# Substitutions in a 64-residue minibinder for a cyanobacterial anti-sigma regulatory factor

The target is an anti-sigma regulatory factor, a serine/threonine protein kinase from Cyanophyceae; the sequence used may be one domain of it.

Target sequence: MKVLKKIQIKAPSTLKALDEVLLQFNQICRNYLSYQIWLQCQLALAEGFTNAVRHAHRNLSEEFTIEIEAILAQDTLEIRIWDWGEGFDLQAFINELENNKGSWLGNGRGIAILTKISDHLAYYPTDDGRNCLLIVKQLSQQT

Starting binder sequence: MKVFVYPREDEKGNPFYLVFYPDDDGNPKVTVIFAKDPKELIELVKKKLGGLSDDNFEFLYDNI

The two are predicted to dock like this:
Amino acid sequence: MKVLKKIQIKAPSTLKALDEVLLQFNQICRNYLSYQIWLQCQLALAEGFTNAVRHAHRNLSEEFTIEIEAILAQDTLEIRIWDWGEGFDLQAFINELENNKGSWLGNGRGIAILTKISDHLAYYPTDDGRNCLLIVKQLSQQT
Amino acid sequence: MKVFVYPREDEKGNPFYLVFYPDDDGNPKVTVIFAKDPKELIELVKKKLGGLSDDNFEFLYDNI
């Protein structure tokens, strides 16, 4: 895999930090992506960050830093978002969203969008006591 | 010039918006704006960018 760009972003757990997070992310990818893919990747990051702030850190102060890693390669973009929350079973939540379409107003919208636009989406605990959300976007069709 | 707007709400129901626009060089840019409704959002974006009318805005909701 050929890595074109890699960035790490650390942000306080508040939606007021989202603008700066998106600005830093834009510096690594705006020249490598079609407009549609660029927009979807910005939305994926925004929804992942919003989930970390509003769901994972619901009982934590802003001082619990959300860490983000973006790895841009020739054919893929990988976004990792670490939180200090208790975590949740992402696959079970996705299954519940699919069974109860039209009833996830507000709470499930972000995860539903992430599921739709991501080629791979995972959420797992890490050894340091955090959880990692992994968002993978294929940038081209491989043959 | 097209300006794409993605409306979102926090868990308290407070709206915020992702605004996608070309900068002066035509490069894609995104910014986050806190506004009470789409009318205020449009006014804030017009002040920021200048030279826009209402038909320059496209709102993205559930299908992106």
């Amino acid at each position: 895999m050929k890595v074109l760009k890699k960035i790490q972003i650390k942000a306080p757990s508040t939606l007021k930090a989202l603008d700066e997070v998106l600005l830093q992310f834009n510096q690594i990818c705006r020249n490598y992506l079609s407009y549609q893919i660029w927009l979807q990747c910005q939305l994926a990051l925004a929804e992942g960050f919003t989930n970390a702030v509003r769901h994972a850190h619901r009982n934590l102060s802003e001082e619990f830093t959300i860490e983000i890693e973006a790895i841009l390669a020739q054919d893929t973009l990988e976004i990792r978002i670490w939180d200090w929350g208790e975590g949740f079973d992402l696959q079970a939540f996705i299954n519940e969203l699919e069974n109860n379409k039209g009833s996830w107003l507000g709470n499930g919208r972000g995860i539903a969008i992430l599921t739709k636009i991501s080629d791979h989406l995972a959420y797992y605990p890490t050894d340091d006591g955090r959880n990692c959300l992994l968002i993978v976007k294929q940038l081209s069709q491989q043959t | 010039m097209k300006v794409f707007v993605y409306p979102r709400e926090d868990e308290k129901g407070n709206p915020f918006y992702l605004v996608f626009y070309p900068d002066d060089d035509g490069n894609p840019k995104v910014t986050v704006i806190f506004a009470k409704d789409p009318k205020e959002l449009i006014e804030l974006v017009k002040k920021k960018l200048g030279g826009l009318s209402d038909d320059n805005f496209e709102f993205l909701y559930d299908n992106i």

The structures and outcomes below are computed, not measured: each effect on binding is a judgment drawn from how a structure prediction model scored the interface.

## Candidate 1: proline 7 to valine, glutamate 11 to proline

Two binder positions changed together. Pro7, in the first strand, made a backbone hydrogen bond to the target's Arg109. Glu11, in the loop that follows, packed against the target's Arg54.

The pair was strongly disfavored by the calculation, and the parent sequence stayed as it was. Val7 held no steady contact with the target, while Pro11 still rested on Arg54. Contacts also disappeared at binder residues Leu18, Pro28 and Ile64. Replacing Glu11 removed a negative charge beside a positive arginine, which may have contributed, but the two substitutions cannot be separated here.

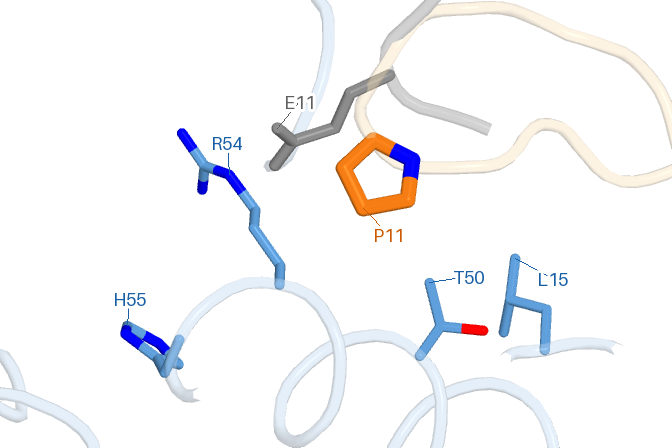
Close-up of glutamate 11 to proline, with target residues Leu15, Thr50, Arg54 and His55; the old side chain is gray, the new one orange and the target's residues blue. Throughout, dashed lines are the polar contacts of just the one model drawn; a bond that most other predictions lack is treated as absent in the text.

## Candidate 2: proline 28 to glutamate, asparagine 63 to proline

Pro28 sits in the third strand, where it packed on the target's Tyr35 and Trp38 and made a backbone hydrogen bond to Asn26. Asn63, in the C-terminal loop, came only loosely near the target's Lys116.

Predicted binding was greatly reduced, so neither substitution was carried forward. The model no longer placed the binder dependably, leaving no new contacts to interpret. A charged glutamate is probably a poor replacement for proline against two aromatic rings, though the change at position 63 may have shared in the loss.

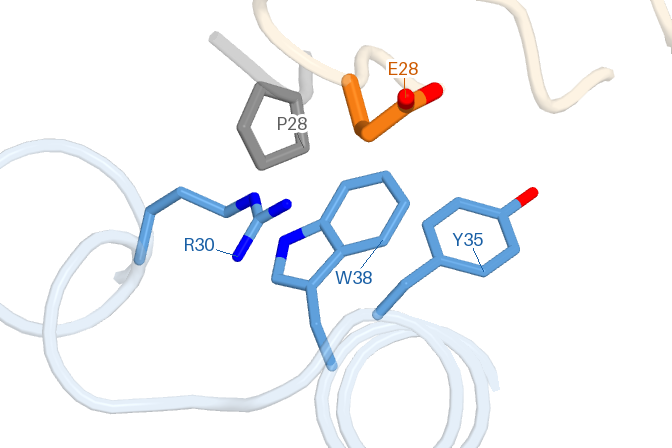
Close-up of proline 28 to glutamate, with target residues Arg30, Tyr35 and Trp38.

## Candidate 3: tyrosine 6 to leucine

Tyr6 lies in the first strand. In the parent sequence it packed on the target's Leu43, Glu47 and Ile113, and it also hydrogen-bonded to Glu47.

With this single substitution, predicted affinity fell sharply, and Tyr6 was retained. No trustworthy placement of the binder remained, so Leu6 could not be assigned any contacts. Leucine is greasy enough for Leu43 and Ile113, but its side chain cannot hydrogen-bond to Glu47. That missing polar half is a likely part of the problem.

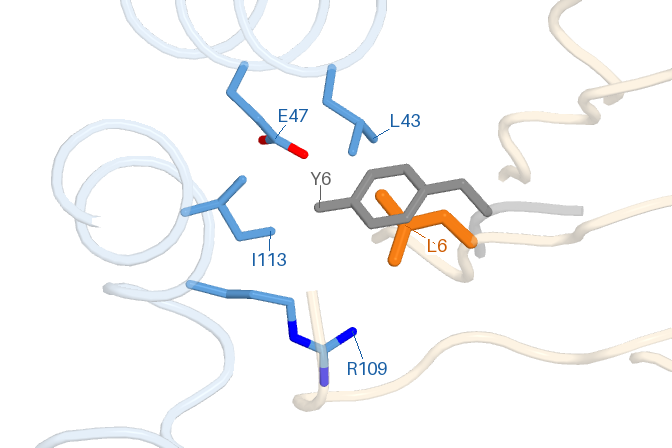
Close-up of tyrosine 6 to leucine, with target residues Leu43, Glu47, Arg109 and Ile113.

## Candidate 4: tyrosine 6 to serine

The same position was changed again, from the same parent sequence. Tyr6 still offered both its ring, against Leu43, Glu47 and Ile113 of the target, and its hydrogen bond to Glu47.

The calculation disfavored serine heavily too, and the parent sequence was unchanged. Once more the binder had no reliable predicted position. Serine keeps a hydroxyl but loses the large aromatic ring, the opposite compromise to leucine. Taken together, the two results suggest that this site needs bulk and polarity in one side chain.

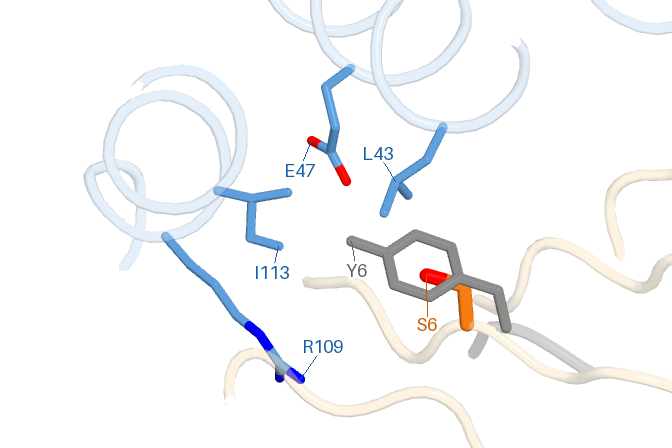
Close-up of tyrosine 6 to serine, with target residues Leu43, Glu47, Arg109 and Ile113.

## Candidate 5: valine 32 to serine

Val32 is in the third strand. Its contacts were with the target's Leu18 and Asp19, and its backbone made a hydrogen bond to Asp19.

Predicted binding was much reduced, and Val32 stayed. Ser32 kept the backbone hydrogen bond and added another hydrogen bond to Asp19, but its packing on Leu18 was gone. Elsewhere, binder Arg8 gained a hydrogen bond to target Thr50, while Phe16, Val30 and Thr31 each lost a contact. The small, polar serine probably could not replace valine's greasy surface beside Leu18, and an extra hydrogen bond did not make up for it.

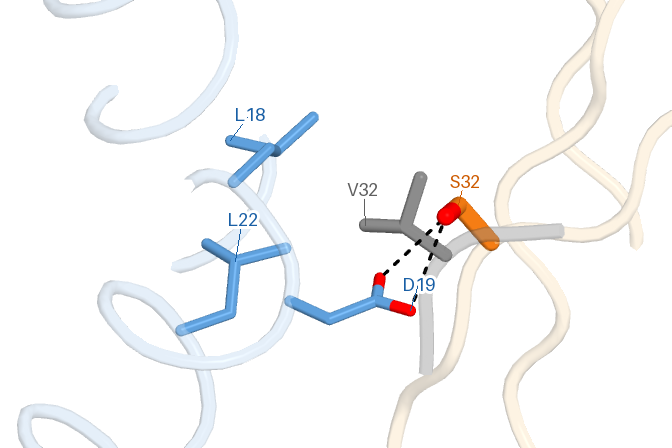
Close-up of valine 32 to serine, with target residues Leu18, Asp19 and Leu22.

## Candidate 6: aspartate 23 to leucine

Asp23, in the second strand, sat at the margin of the interface, with only a slight approach to the target's Arg30.

This candidate was strongly disfavored by the calculation, and Asp23 was kept. The predicted complex lost its definition, so nothing can be said about where Leu23 would sit. The substitution removed a negative charge near a positive one, but so loose a contact hardly accounts for so large a fall. The contacts leave this result mostly unexplained.

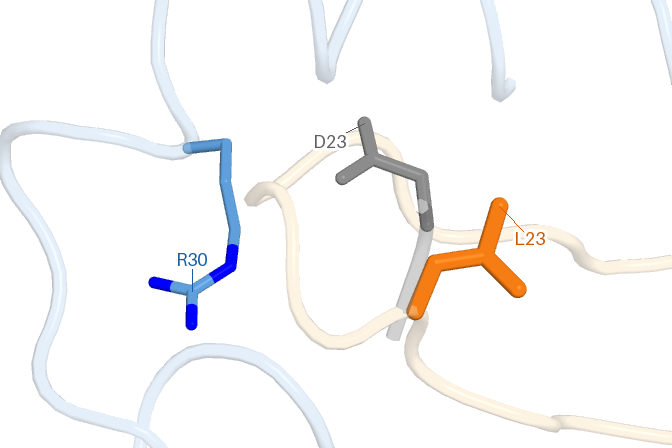
Close-up of aspartate 23 to leucine, with target residue Arg30.

## Candidate 7: phenylalanine 4 to aspartate, arginine 8 to glutamine

Both positions are in the first strand. Phe4 packed on the target's Tyr35. Arg8 packed on the target's Glu47 and formed a salt bridge with it.

Predicted affinity was higher, and both substitutions entered the parent sequence. Asp4 hydrogen-bonded to Tyr35 and packed on Leu39, while Gln8 hydrogen-bonded to Glu47 and Thr50. The gain came even though the salt bridge was given up. Polar side chains appear able to satisfy the polar groups of this patch, but the pair was tested together, so neither change can claim the improvement.

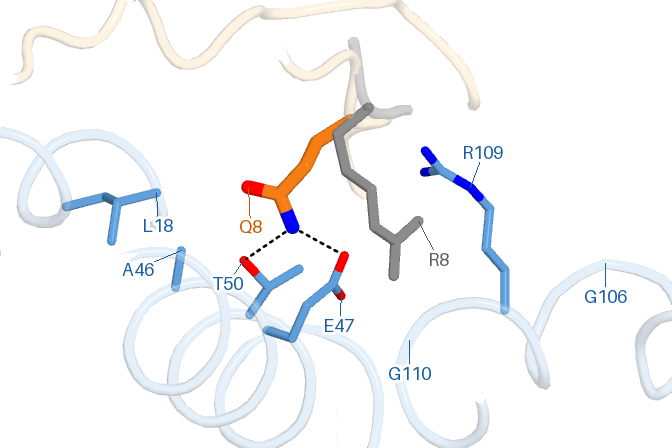
Close-up of arginine 8 to glutamine, with target residues Leu18, Ala46, Glu47, Thr50, Gly106, Arg109 and Gly110.

## Candidate 8: glutamine 8 to methionine

The parent sequence now carried Asp4 and Gln8. Here Gln8, with its hydrogen bonds to the target's Glu47 and Thr50, was the only residue replaced.

Methionine was favored by the calculation, and Met8 joined Asp4 in the parent sequence. It packed on Ala46, Glu47 and Thr50. Two contacts with Arg109 were lost, one from Tyr6 and one from the backbone of Tyr61. Since this was a single substitution, the predicted gain belongs to it: an uncharged, greasy side chain probably suits the ground beside Ala46 better than glutamine's hydrogen bonds did.

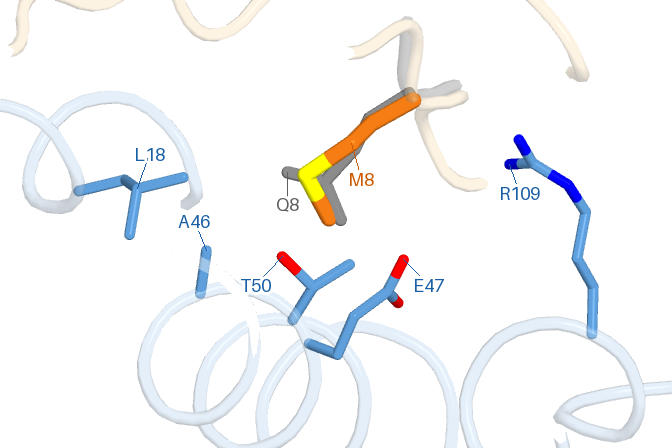
Close-up of glutamine 8 to methionine, with target residues Leu18, Ala46, Glu47, Thr50 and Arg109.

## Candidate 9: glutamate 11 to aspartate

Glu11, in the loop after the first strand, packed on the target's Arg54. This substitution shortened the side chain and kept its negative charge.

Predicted binding was essentially unchanged, and the parent sequence kept Glu11. Asp11 also packed on Arg54, and Tyr6 regained a contact with Arg109. With an acid still facing the arginine, the small difference in length seems to have mattered little.

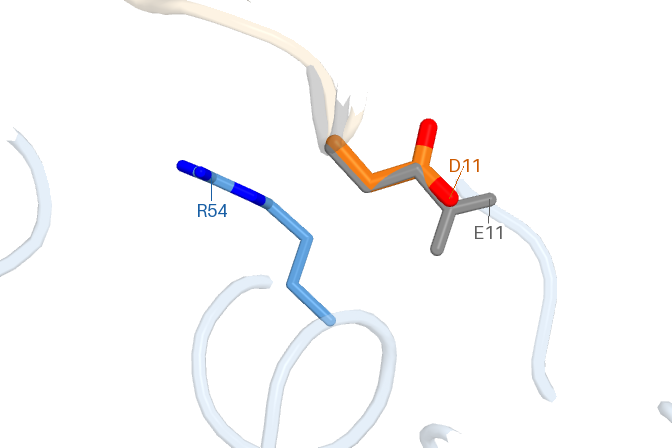
Close-up of glutamate 11 to aspartate, with target residue Arg54.

## Candidate 10: phenylalanine 16 to tyrosine

Phe16 is in the second strand, and in the current parent sequence it packed on two target leucines, Leu15 and Leu18. Tyrosine adds one hydroxyl to the same ring.

Predicted affinity was lower, and Phe16 remained. Tyr16 touched the same two leucines, and Tyr6 picked up a contact with Arg109, so the contact list itself shows no loss. A plausible reason is that the added hydroxyl found no polar partner on this greasy patch.

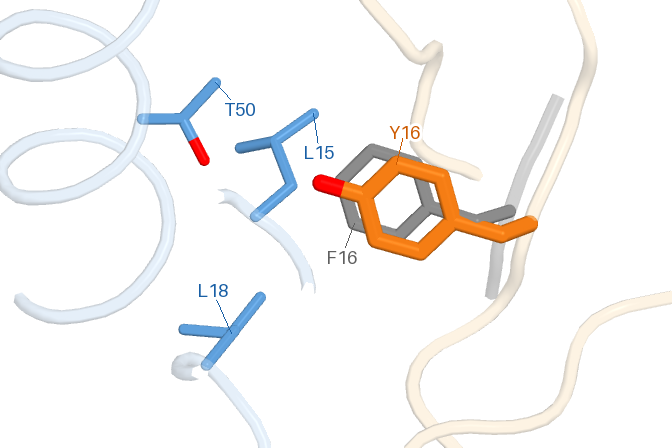
Close-up of phenylalanine 16 to tyrosine, with target residues Leu15, Leu18 and Thr50.

## Candidate 11: threonine 31 to lysine

Thr31, in the third strand, hydrogen-bonded to the target's Asp19. Lysine put a longer, positively charged side chain next to that acid.

The calculation saw almost no difference, and Thr31 stayed. Lys31 packed on Asp19 in place of the hydrogen bond, and Asp4 lost its contact with Leu39. Opposite charges should be compatible here, which may be why the swap was tolerated, yet no salt bridge was predicted and no advantage appeared.

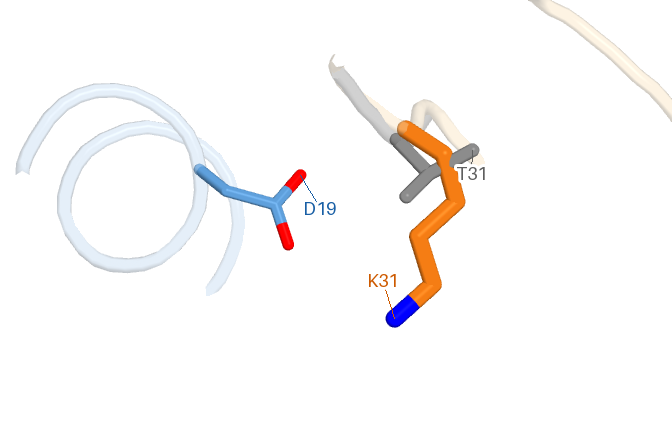
Close-up of threonine 31 to lysine, with target residue Asp19.

## Candidate 12: isoleucine 64 to proline

Ile64 is the binder's last residue. It packed on the target's Leu43 and Ile117.

Predicted binding held level, and the parent sequence kept Ile64. Pro64 stayed on Leu43, exchanged Ile117 for Ile113, and made a backbone hydrogen bond to Gln40. Leu18 and the backbone of Tyr61 also gained contacts, with Leu43 and Arg109 respectively. Both side chains are nonpolar, so either can probably cover this greasy area.

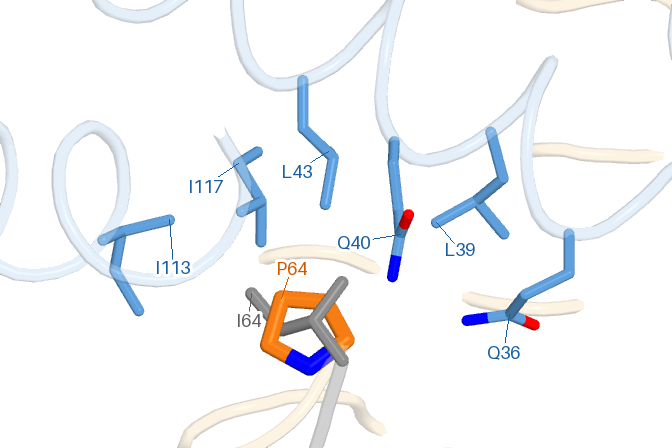
Close-up of isoleucine 64 to proline, with target residues Gln36, Leu39, Gln40, Leu43, Ile113 and Ile117.

## Candidate 13: lysine 29 to glutamine

Lys29, in the third strand, lay near the target's Asn26 and Trp38 without settling firmly on either.

The substitution left predicted affinity about where it was, and Lys29 was retained. Gln29 formed a hydrogen bond to Asn26, and Tyr6 and the backbone of Tyr61 both gained contacts with Arg109. One polar side chain had replaced another at a lightly used position, which may explain the small effect. The extra contacts did not translate into a better prediction.

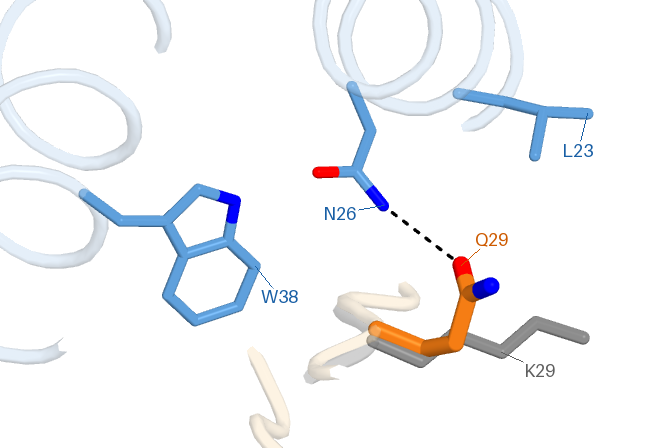
Close-up of lysine 29 to glutamine, with target residues Leu23, Asn26 and Trp38.

## Candidate 14: proline 28 to phenylalanine, valine 30 to arginine

Two third-strand residues changed at once. Pro28 packed on the target's Tyr35 and Trp38 and made a backbone hydrogen bond to Asn26. Val30 packed on Leu22, Trp38 and Gln42.

Predicted binding dropped by a wide margin, and both original residues were kept. The new side chains were busy: Phe28 packed on Ser34, Tyr35 and Trp38, while Arg30 formed a salt bridge with Asp19, hydrogen-bonded to Gln42 and touched Leu22 and Trp38. However, the Asn26 hydrogen bond was gone, Met8 left Glu47 and Thr50, and Phe16 left Leu15. Placing a charge among greasy neighbors may have been costly, but the pair does not show which substitution did the harm.

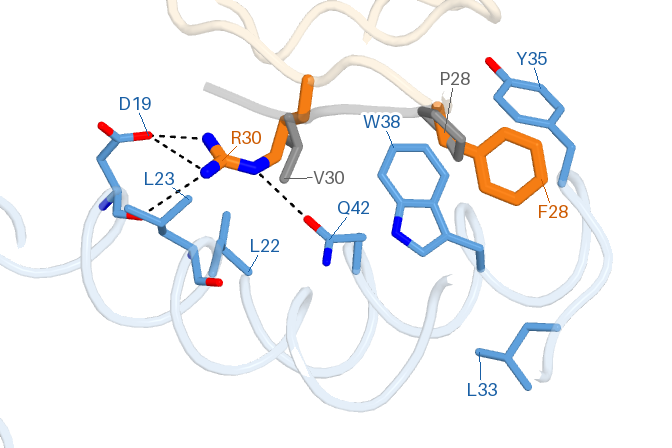
Close-up of proline 28 to phenylalanine and valine 30 to arginine, with target residues Asp19, Leu22, Leu23, Leu33, Tyr35, Trp38 and Gln42.

## Candidate 15: glutamate 11 to tyrosine, valine 30 to leucine

Glu11 packed on the target's Arg54, and Val30 on Leu22, Trp38 and Gln42. The first became aromatic and uncharged; the second became slightly larger but stayed greasy.

This combination was also strongly disfavored, and nothing was carried forward. Both new residues kept the contacts of the old ones. The losses lay elsewhere: Asp4 from Leu39, the backbone of Pro28 from Asn26, and Thr31 from Asp19. Loss of the negative charge beside Arg54 is one possible cause, but the contacts cannot divide the blame between the two positions.

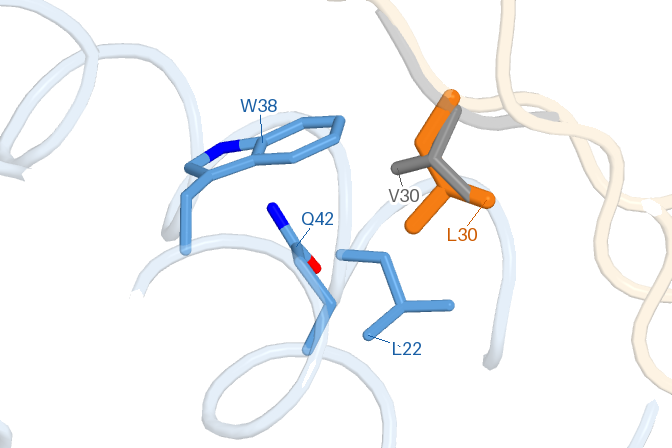
Close-up of valine 30 to leucine, with target residues Leu22, Trp38 and Gln42.

## Candidate 16: tyrosine 6 to aspartate, phenylalanine 16 to leucine

Tyr6 packed on the target's Leu43 and Glu47 and hydrogen-bonded to Glu47. Phe16, across on the second strand, packed on Leu15 and Leu18. Both aromatic rings were removed together.

Predicted affinity fell a long way, and the parent sequence kept both rings. Asp6 formed a salt bridge with Arg109 but sat near Glu47, which carries the same negative charge. Leu16 kept Leu15 and lost Leu18. Repulsion from Glu47 probably hurt, although the change at position 16 may have added to it.

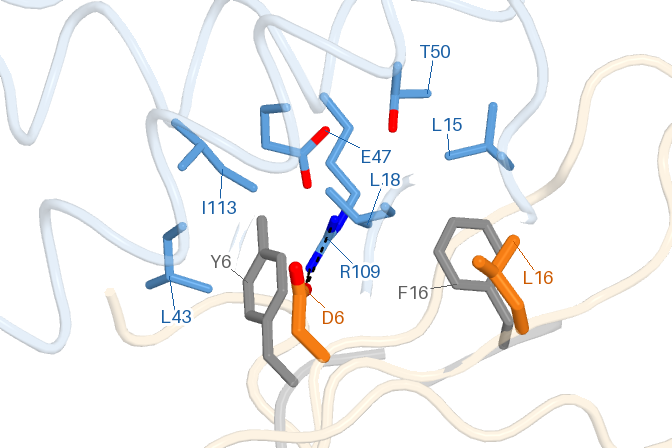
Close-up of tyrosine 6 to aspartate and phenylalanine 16 to leucine, with target residues Leu15, Leu18, Leu43, Glu47, Thr50, Arg109 and Ile113.

## Candidate 17: tyrosine 61 to histidine

Tyr61, in the C-terminal loop, made only marginal contact with the target's Arg109 and Ile113.

The calculation was indifferent to the substitution, and Tyr61 stayed. His61 had no lasting contact with the target. Phe34 gained packing on Leu15, while Asp4 lost Leu39. A side chain that contributed little at the interface could evidently be exchanged at little predicted cost.

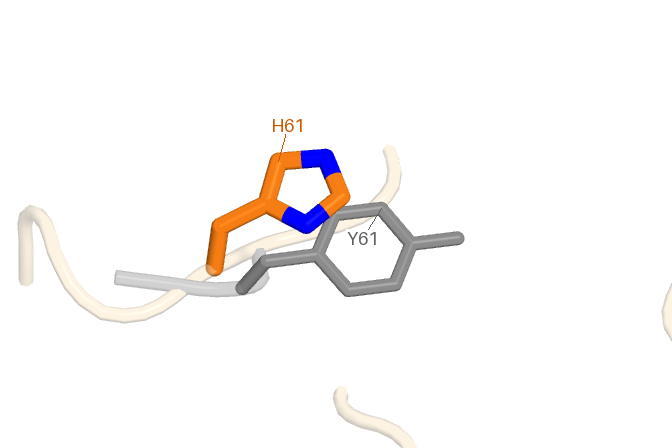
Close-up of tyrosine 61 to histidine, with no target residue close enough to be drawn.

## Candidate 18: leucine 18 to tyrosine, asparagine 63 to aspartate

Leu18, in the second strand, packed on the target's Ala46. Asn63, in the C-terminal loop, was only loosely near Lys116.

The pair was heavily disfavored by the calculation, and the parent sequence again stood. Tyr18 gained packing on Leu43, Ala46 and Glu47 and hydrogen bonds to Glu47 and Thr50, while Asp63 remained loosely near Lys116. But the whole binder shifted: Asp4 lost Tyr35 and Leu39, and Tyr6 lost its hydrogen bond to Glu47. The larger tyrosine may have forced this move, though the substitution at position 63 was not tested apart from it.

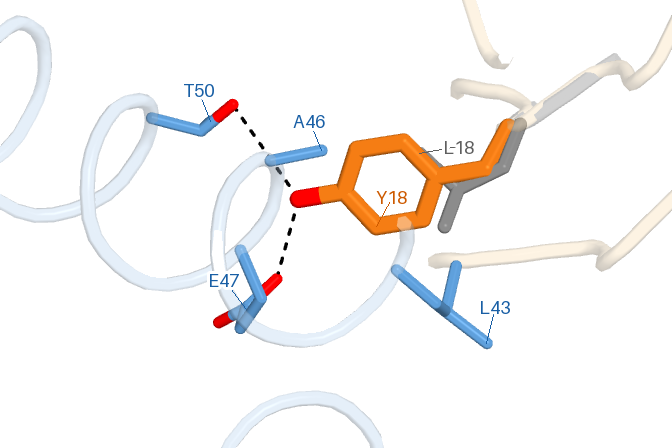
Close-up of leucine 18 to tyrosine, with the old binder laid onto the new pose and target residues Leu43, Ala46, Glu47 and Thr50.

## The final sequence

The best design was the parent sequence established by candidate 8. It differs from the starting binder by phenylalanine 4 to aspartate and arginine 8 to methionine, and its predicted binding is far better than the start's.

Final binder sequence: MKVDVYPMEDEKGNPFYLVFYPDDDGNPKVTVIFAKDPKELIELVKKKLGGLSDDNFEFLYDNI

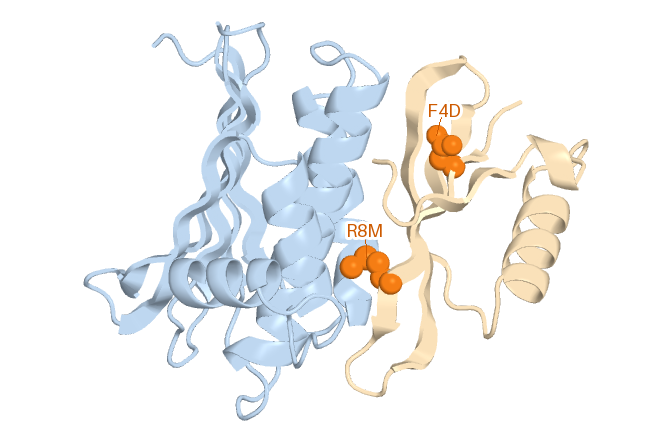
The whole final complex, with the target in pale blue, the binder in pale orange and the side chains that differ from the start as orange spheres.

## What this target wants from a binder

The predictions favor a first strand that mixes polar and greasy side chains. Position 6 wants tyrosine, which packs on the target's Leu43 and hydrogen-bonds to Glu47; leucine, serine and, in a pair, aspartate all came with large predicted losses. Position 8 favors methionine over glutamine beside Ala46, Glu47 and Thr50, so a hydrogen bond or charge near Glu47 is not automatically the best choice. Aspartate at position 4 can hydrogen-bond to Tyr35, but its own share of the gain remains unknown.

On the second strand, position 16 favors a plain phenylalanine against Leu15 and Leu18. Leucine 18 is best left alone until a larger residue has been tested there by itself. Aspartate 23 also appears important, for reasons the contacts do not reveal.

On the third strand, valine 32 supplies greasy packing on Leu18 that serine could not. Proline 28 and valine 30 fit the area around Tyr35, Trp38 and Leu22; every candidate that altered them was much worse, but always alongside another change.

An acid at position 11 suits Arg54: aspartate matched glutamate, whereas proline and tyrosine appeared only in failing pairs. Positions 29, 31, 61 and 64 tolerated the single substitutions tried, making them gentler places for further changes. Above all, the predictions advise against counting contacts alone. Several candidates gained hydrogen bonds or salt bridges and still fell, often as established contacts elsewhere were lost.